Student: The target is a DUF3828 domain-containing protein from Alphaproteobacteria: MAPTETPKAYIERVFASYHSPSFNSLDHPGRYFAPKLVAAIAEDARLAGGEVGYLDGDPVCQCQDPAGLHAIVRQVTQQGRDAAKVRVSIAFTGEKPRTATFTLVRTKGGWRIADVSSSGEPSLLTALQTSNRKRAGKK
The starting binder is a nanobody: QVQLVESGGGLVRTGGSLRLSCAASGSILKNYSVKWYRQAPGLQREWIATIRRRRSNDYASSVEGRFTGSRENEETVYLYLNNLEPEDTAVYYCEVYVRQSRVRYWGQGTQVTVSS

Backbone model:
Amino acid sequence: MAPTETPKAYIERVFASYHSPSFNSLDHPGRYFAPKLVAAIAEDARLAGGEVGYLDGDPVCQCQDPAGLHAIVRQVTQQGRDAAKVRVSIAFTGEKPRTATFTLVRTKGGWRIADVSSSGEPSLLTALQTSNRKRAGKK
Amino acid sequence: QVQLVESGGGLVRTGGSLRLSCAASGSILKNYSVKWYRQAPGLQREWIATIRRRRSNDYASSVEGRFTGSRENEETVYLYLNNLEPEDTAVYYCEVYVRQSRVRYWGQGTQVTVSS
């Protein structure tokens, strides 16, 4: 059995991916996000029809341009073996830091981001699901 | 090509107010965050605000509480400058980075001059 990656190590590894200038967590959502969030992201993109939908940037870096990104894990709250919350300070060169909290769940393929909380948006999953329902025009 | 146009600069006394505008055609401002920078003579360009679509805005410590960004329509983002100080004298720029094309757009700048 492979060594168990900690929630902190997982988040740090995901943020290290931004060393590549072309990295975007949304290019392969199943690698980073849990199934319900993957489905909500996919539906947002489908409803947008090639335009910008609810998501206007990369929800991991909290950004459109990852250049100059510096991320620091500030707090880890682990709830048993298979769930954790990781609070991250996200900053770009010369700018004020923002805080985001990543809700992680452990799957058979390792940790995945199940939700993201940031200032003004307590749950990305809920925001996406609400936007998707309204935009589908079925009300 | 997209062109950003800042306007609303001018000369005001200490304690005065101005409203800066960042305008563009099309959906650029509707769809993307807008950043504001300023550059005082002899200094490097300084980030001062990020005006988001759906989430709270961020401000540099030097302007927080005095400057406020808003979106009034799909083509314009505003930056309200209140309680201006001589140290706020600078050329103010707006900037948008378009992720899909990886292109950064800048305006030409608008001069703000604060007299004592």
Numbering each chain sequentially, where do they meet?

Tutor: Mostly on target loops. The binder's CDR1 meets target Val52, Gln64 and Glu95; CDR2 meets Gly53, Tyr54, Asp56 and the strand residue Arg98; CDR3 reaches Ser22, Gln64 and Asp65. Framework residues contact target Glu95 and Lys96. All structures and outcomes here are computed, not measured.

Student: The first mutant changes CDR1 Asn31 to Asp and Tyr32 to Asn. They rest against target Val52 and Gln64, respectively.

Tutor: Predicted binding is improved, making this the running best. Both contacts persist, and Asp31 adds a backbone hydrogen bond to target Gln64. The loop may sit better, though neither mutation can be credited alone.

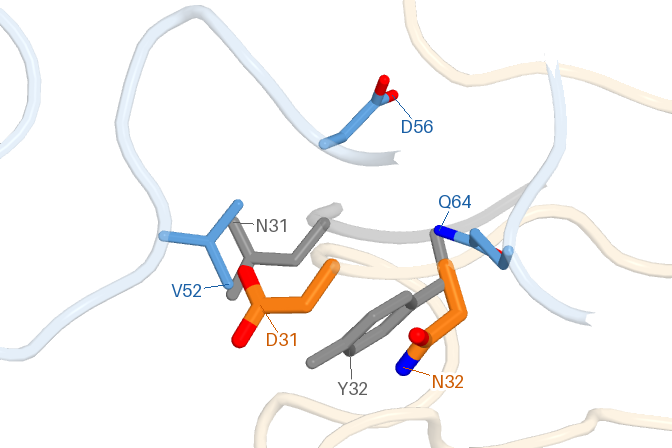
Asn31 to Asp and Tyr32 to Asn, with old side chains gray, new ones orange, and target Val52, Asp56 and Gln64 blue. Here and below, any dashes link polar atoms that lie close in one sampled model; some don't hold up in repeat predictions, and the text doesn't count them.

Student: What about Arg53 to Ser in CDR2? The arginine hydrogen-bonds to the target's Gly53 backbone and forms a salt bridge with Asp56.

Tutor: The calculation favors it, so it joins the running best. Ser53 hydrogen-bonds to target Asp56, while binder Arg54 gains hydrogen bonds to Asp56 and the backbone of Val52 and Gly53. The smaller residue probably lets its neighbor settle in.

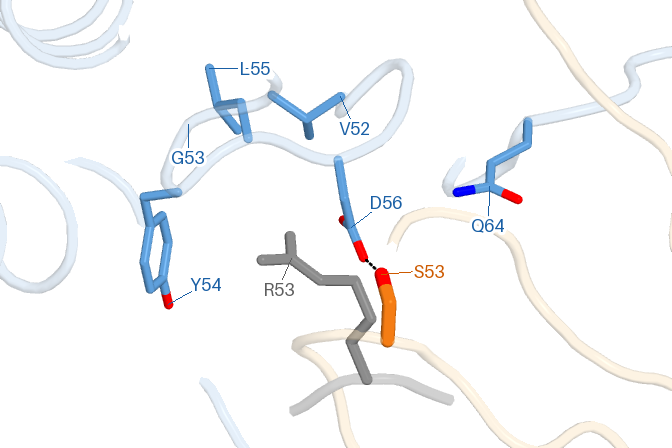
Arg53 to Ser, with target Val52, Gly53, Tyr54, Asp56 and Gln64.

Student: Take Arg52 to Tyr with Arg54 to Lys. Arg52 lies against the like-charged target Arg98; Arg54 makes those new bonds and packs against Tyr54 and Asp56.

Tutor: Predicted binding is greatly reduced. Tyr52 hydrogen-bonds to target Arg98, but Lys54 keeps only packing against Asp56. Lysine's single amino group may be unable to replace arginine's broad, hydrogen-bonding guanidinium.

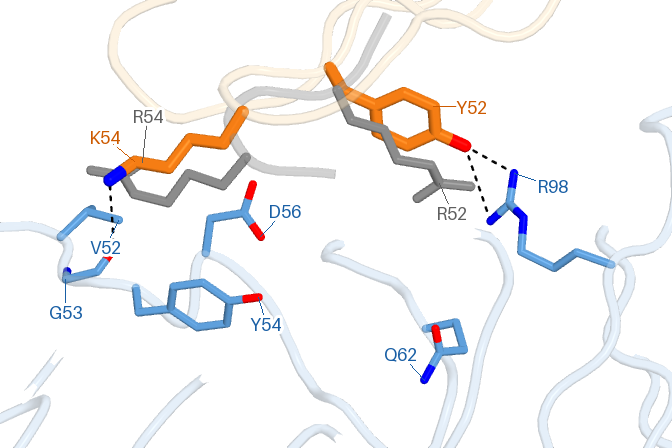
Arg54 to Lys and Arg52 to Tyr, with target Val52, Gly53, Tyr54, Asp56 and Arg98.

Student: Suppose Lys35 goes to Arg, Tyr97 to Trp and Arg102 to Tyr. Lys35 pairs with target Glu95, Tyr97 lies against Gln64 and Asp65, and Arg102 touches Ser22.

Tutor: That is strongly disfavored by the calculation, which finds no reliable binding arrangement. Added bulk might crowd the interface, but there are no trustworthy contacts to check.

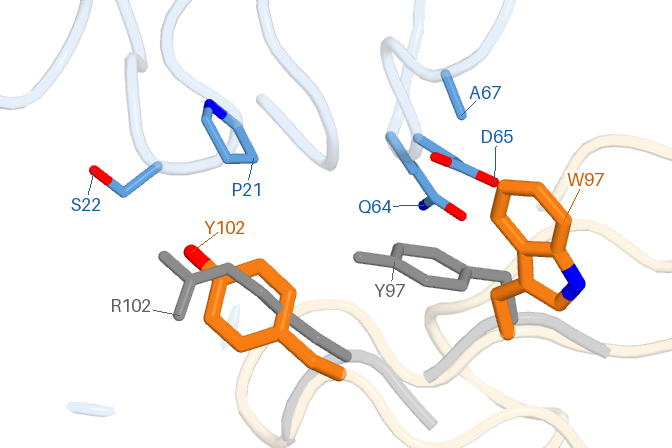
Tyr97 to Trp and Arg102 to Tyr, overlaid on the earlier pose, with target Ser22, Gln64 and Asp65.

Student: And Ser33 to Ala with Tyr97 to Ile? Ser33's backbone hydrogen-bonds to target Gln64, which Tyr97 also touches.

Tutor: Predicted binding is sharply reduced, and the binder's placement becomes uncertain. Alanine retains the backbone groups, so losing the flat ring at 97 is a plausible cause, though not an isolated one.

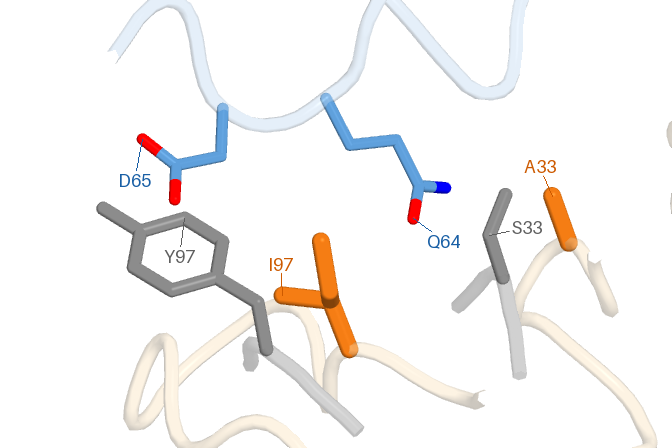
Tyr97 to Ile and Ser33 to Ala, with target Gln64 and Asp65.

Student: In CDR3, consider Tyr97 to Asn, Arg99 to Tyr and Arg104 to Asn. Tyr97 covers target Gln64 and Asp65, Arg99 touches Gln64 and hydrogen-bonds to the Asp56 backbone, and Arg104 pairs with Asp65.

Tutor: This mutant is disfavored. Tyr99 hydrogen-bonds to target Asn24 and packs against Asp56, Gly57 and Gln64. However, Asn97 loses Gln64, Asn104 only grazes Asp65, and binder Arg54 loses its bond to Val52. Those losses may outweigh anything the new ring offers.

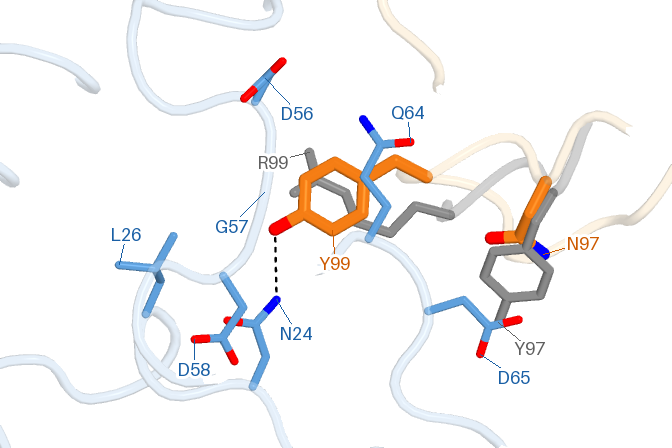
Arg99 to Tyr and Tyr97 to Asn, with target Asn24, Asp56, Gly57, Gln64 and Asp65.

Student: How does Tyr59 to Glu fare? In the running best, Tyr59's backbone hydrogen-bonds to target Lys96.

Tutor: Predicted binding is reduced. Glu59 hardly reaches Lys96 and forms no salt bridge, despite the opposite charges. Tyrosine may help position this stretch of backbone.

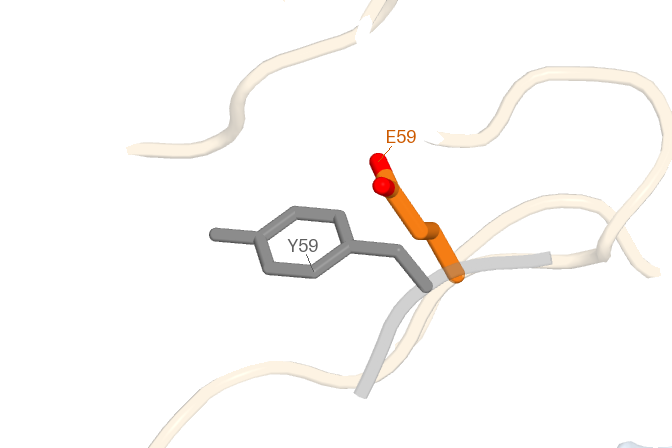
Tyr59 to Glu, with no target residue close enough to draw.

Student: What about Arg52 to Tyr alone, at that like-charge contact with target Arg98?

Tutor: The calculation disfavors it, though less than when Lys54 accompanies it. Tyr52 bonds to Arg98, but binder Arg54 loses hydrogen bonds to target Val52 and Asp56, and binder Arg55 leaves Tyr54. Relieving the repulsion seems to unsettle the rest of CDR2. The comparison also suggests that Lys54 carries its own cost.

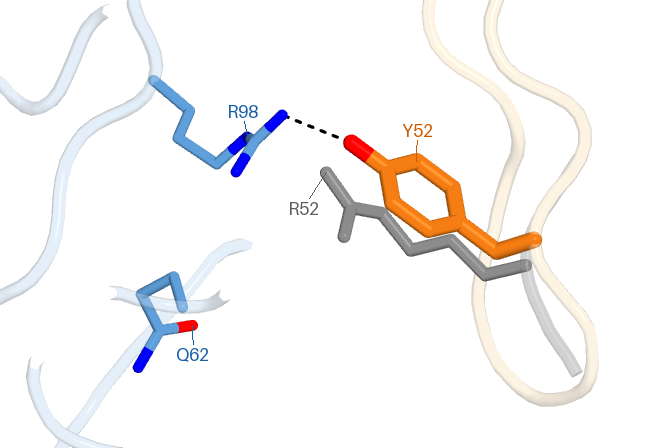
Arg52 to Tyr, with target Gln62 and Arg98.

Student: Tyr97 to Phe removes just a hydroxyl from the ring lying against target Gln64 and Asp65. What happens?

Tutor: Predicted binding is essentially unchanged, and the running best keeps tyrosine. Phe97 still packs against Asp65, though not Gln64, so the hydroxyl appears dispensable.

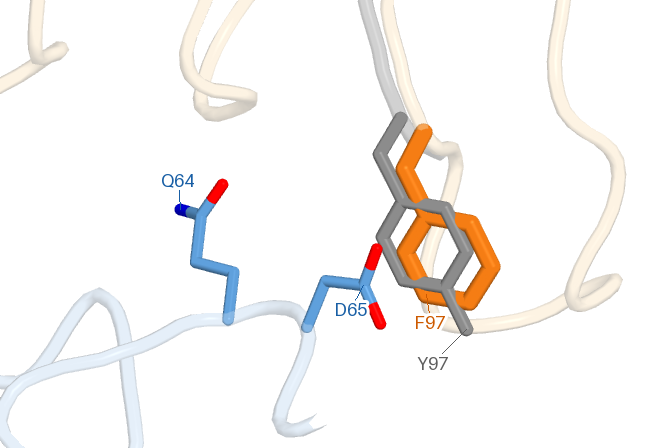
Tyr97 to Phe, with target Gln64 and Asp65.

Student: Now combine Tyr59 to Glu, Arg99 to Lys and Arg104 to Lys. The old residues contact target Lys96, Asp56 and Gln64, and Asp65, respectively.

Tutor: The combination is heavily disfavored, with no dependable pose. Glu59 alone costs less, so one or both lysines probably add harm, despite preserving charge.

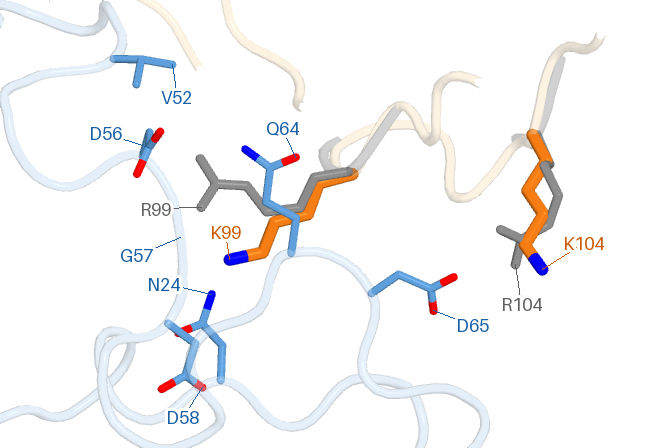
Arg99 to Lys and Arg104 to Lys, overlaid on the earlier pose, with target Asp56, Gln64 and Asp65.

Student: And Asp31 to Ser? Asp31 touches target Val52, and its backbone bonds to Gln64.

Tutor: Predicted binding is reduced. Ser31 keeps both contacts, so they don't explain the result. Binder Arg54 loses its bond to target Val52, hinting that aspartate helps indirectly.

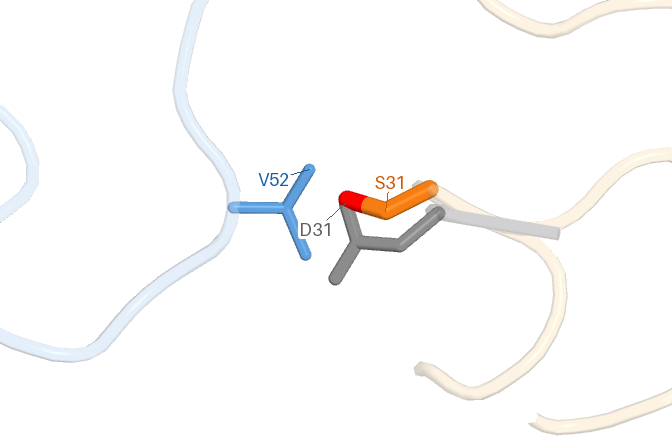
Asp31 to Ser, with target Val52.

Student: Take Arg52 to Met, Arg55 to Tyr and Tyr97 to Leu. Arg52 faces target Arg98, Arg55 packs against Tyr54 and pairs with Glu121, and Tyr97 covers Gln64 and Asp65.

Tutor: Predicted binding is greatly reduced, and no convincing complex emerges. Giving up both a salt-bridging arginine and the ring at 97 may be too much, but the blame can't be divided.

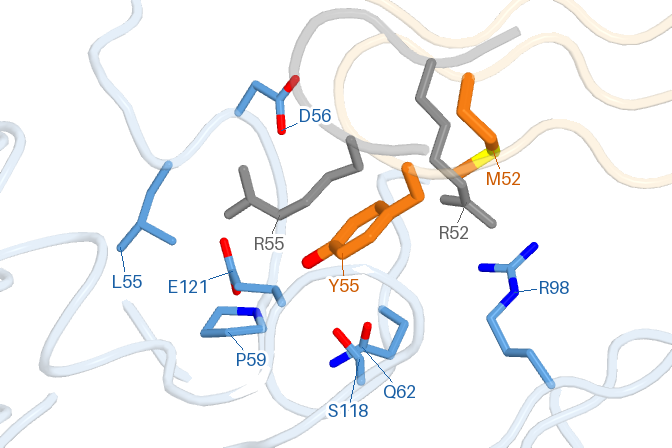
Arg55 to Tyr and Arg52 to Met, with target Asp56, Arg98 and Glu121.

Student: What of Tyr97 to His with Arg99 to Asn? Both old residues touch target Gln64; Tyr97 also meets Asp65, and Arg99 the Asp56 backbone.

Tutor: The calculation strongly disfavors this mutant and cannot place it reliably. Both replacements are smaller and polar, and may cover the area around Gln64 poorly.

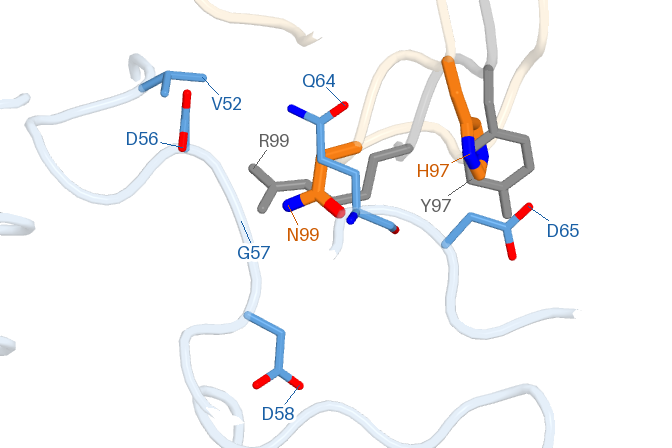
Arg99 to Asn and Tyr97 to His, with target Asp56, Gly57, Gln64 and Asp65.

Student: How about Arg55 to His, where arginine meets target Tyr54 and Glu121?

Tutor: It is disfavored. His55 only brushes target Asp56 and Glu121. Shorter and mostly neutral, histidine probably cannot sustain the salt bridge.

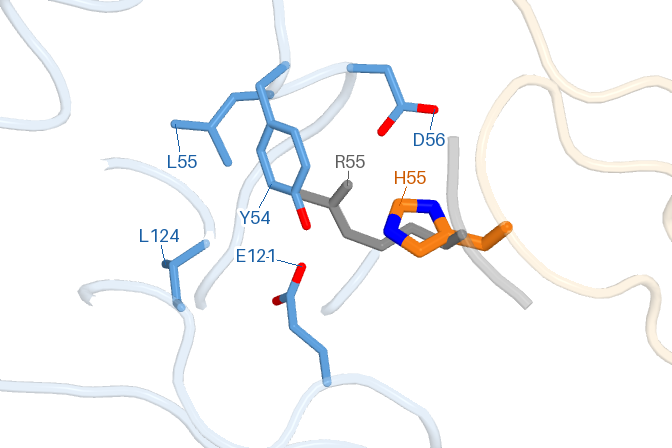
Arg55 to His, with target Tyr54, Asp56 and Glu121.

Student: Consider Asn32 to Gln, Ser33 to Asp and Arg99 to Phe. Asn32 now just grazes target Gln64, Ser33's backbone bonds to it, and Arg99 contacts it and the Asp56 backbone.

Tutor: Predicted binding is improved, giving a new running best. Phe99 nestles among target Asn24, Leu26, Asp56, Gly57, Asp58 and Gln64. Asp33 keeps the backbone bond and adds packing against Gln64, while Gln32 stays peripheral. Binder Tyr97 gains target Pro66 and binder Gln100 bonds to the Glu51 backbone, although some contacts go, including Ser53's bond to target Asp56. The ring's broad packing is a likely contributor, but no mutant isolates it.

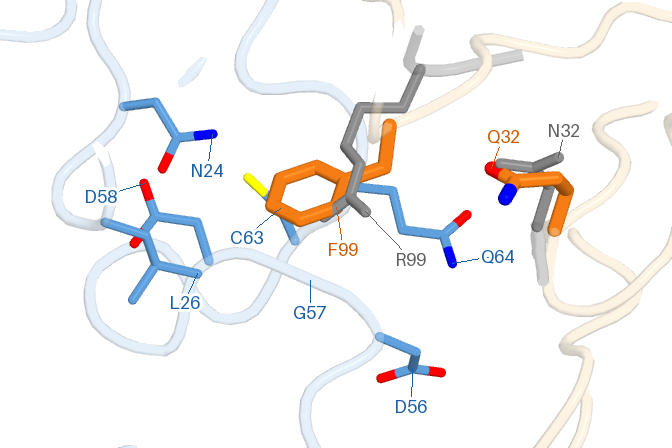
Arg99 to Phe and Asn32 to Gln, with target Asn24, Leu26, Asp56, Gly57, Asp58 and Gln64.

Student: Which design is best overall?

Tutor: That one, carrying Asp31, Gln32, Asp33, Ser53 and Phe99. Its modelled interface is confident, and predicted binding is greatly improved over the start. Its sequence is: QVQLVESGGGLVRTGGSLRLSCAASGSILKDQDVKWYRQAPGLQREWIATIRSRRSNDYASSVEGRFTGSRENEETVYLYLNNLEPEDTAVYYCEVYVFQSRVRYWGQGTQVTVSS

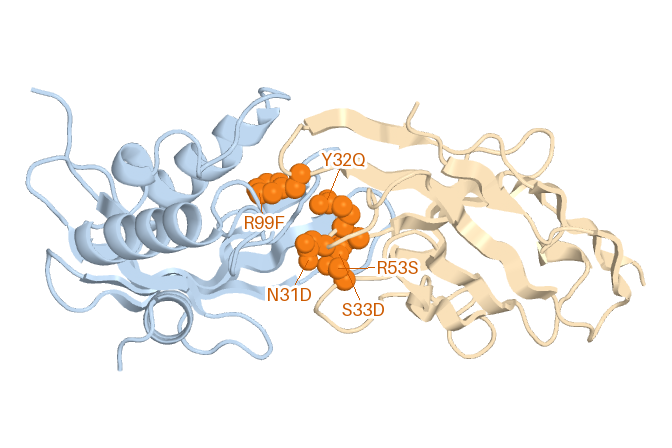
The final complex, target pale blue and binder pale orange, with side chains that differ from the start as orange spheres.

Student: So what does this target want from a binder?

Tutor: The predictions favor close contact around target Gln64. The best design supplies it through aspartates at binder positions 31 and 33, both bonding through their backbones, and aromatic rings at 97 and 99. Tyrosine or phenylalanine serves at 97, and Phe99 reaches toward target Leu26. In CDR2, they favor a small serine at 53 beside Arg54, which engages target Gly53, Tyr54 and Asp56.

Salt bridges surround this core: binder Lys35 with target Glu95, binder Asp58 with target Arg98, binder Glu64 with target Lys96, and binder Arg102 and Arg104 with target Asp27 and Asp65. None of these is tested alone.

The predictions argue against Ser31, Tyr52, His55 and Glu59, each disfavored by itself. Be wary too of swapping interface arginines for lysine, or putting anything but tyrosine or phenylalanine at 97, though that evidence comes only from combined mutations.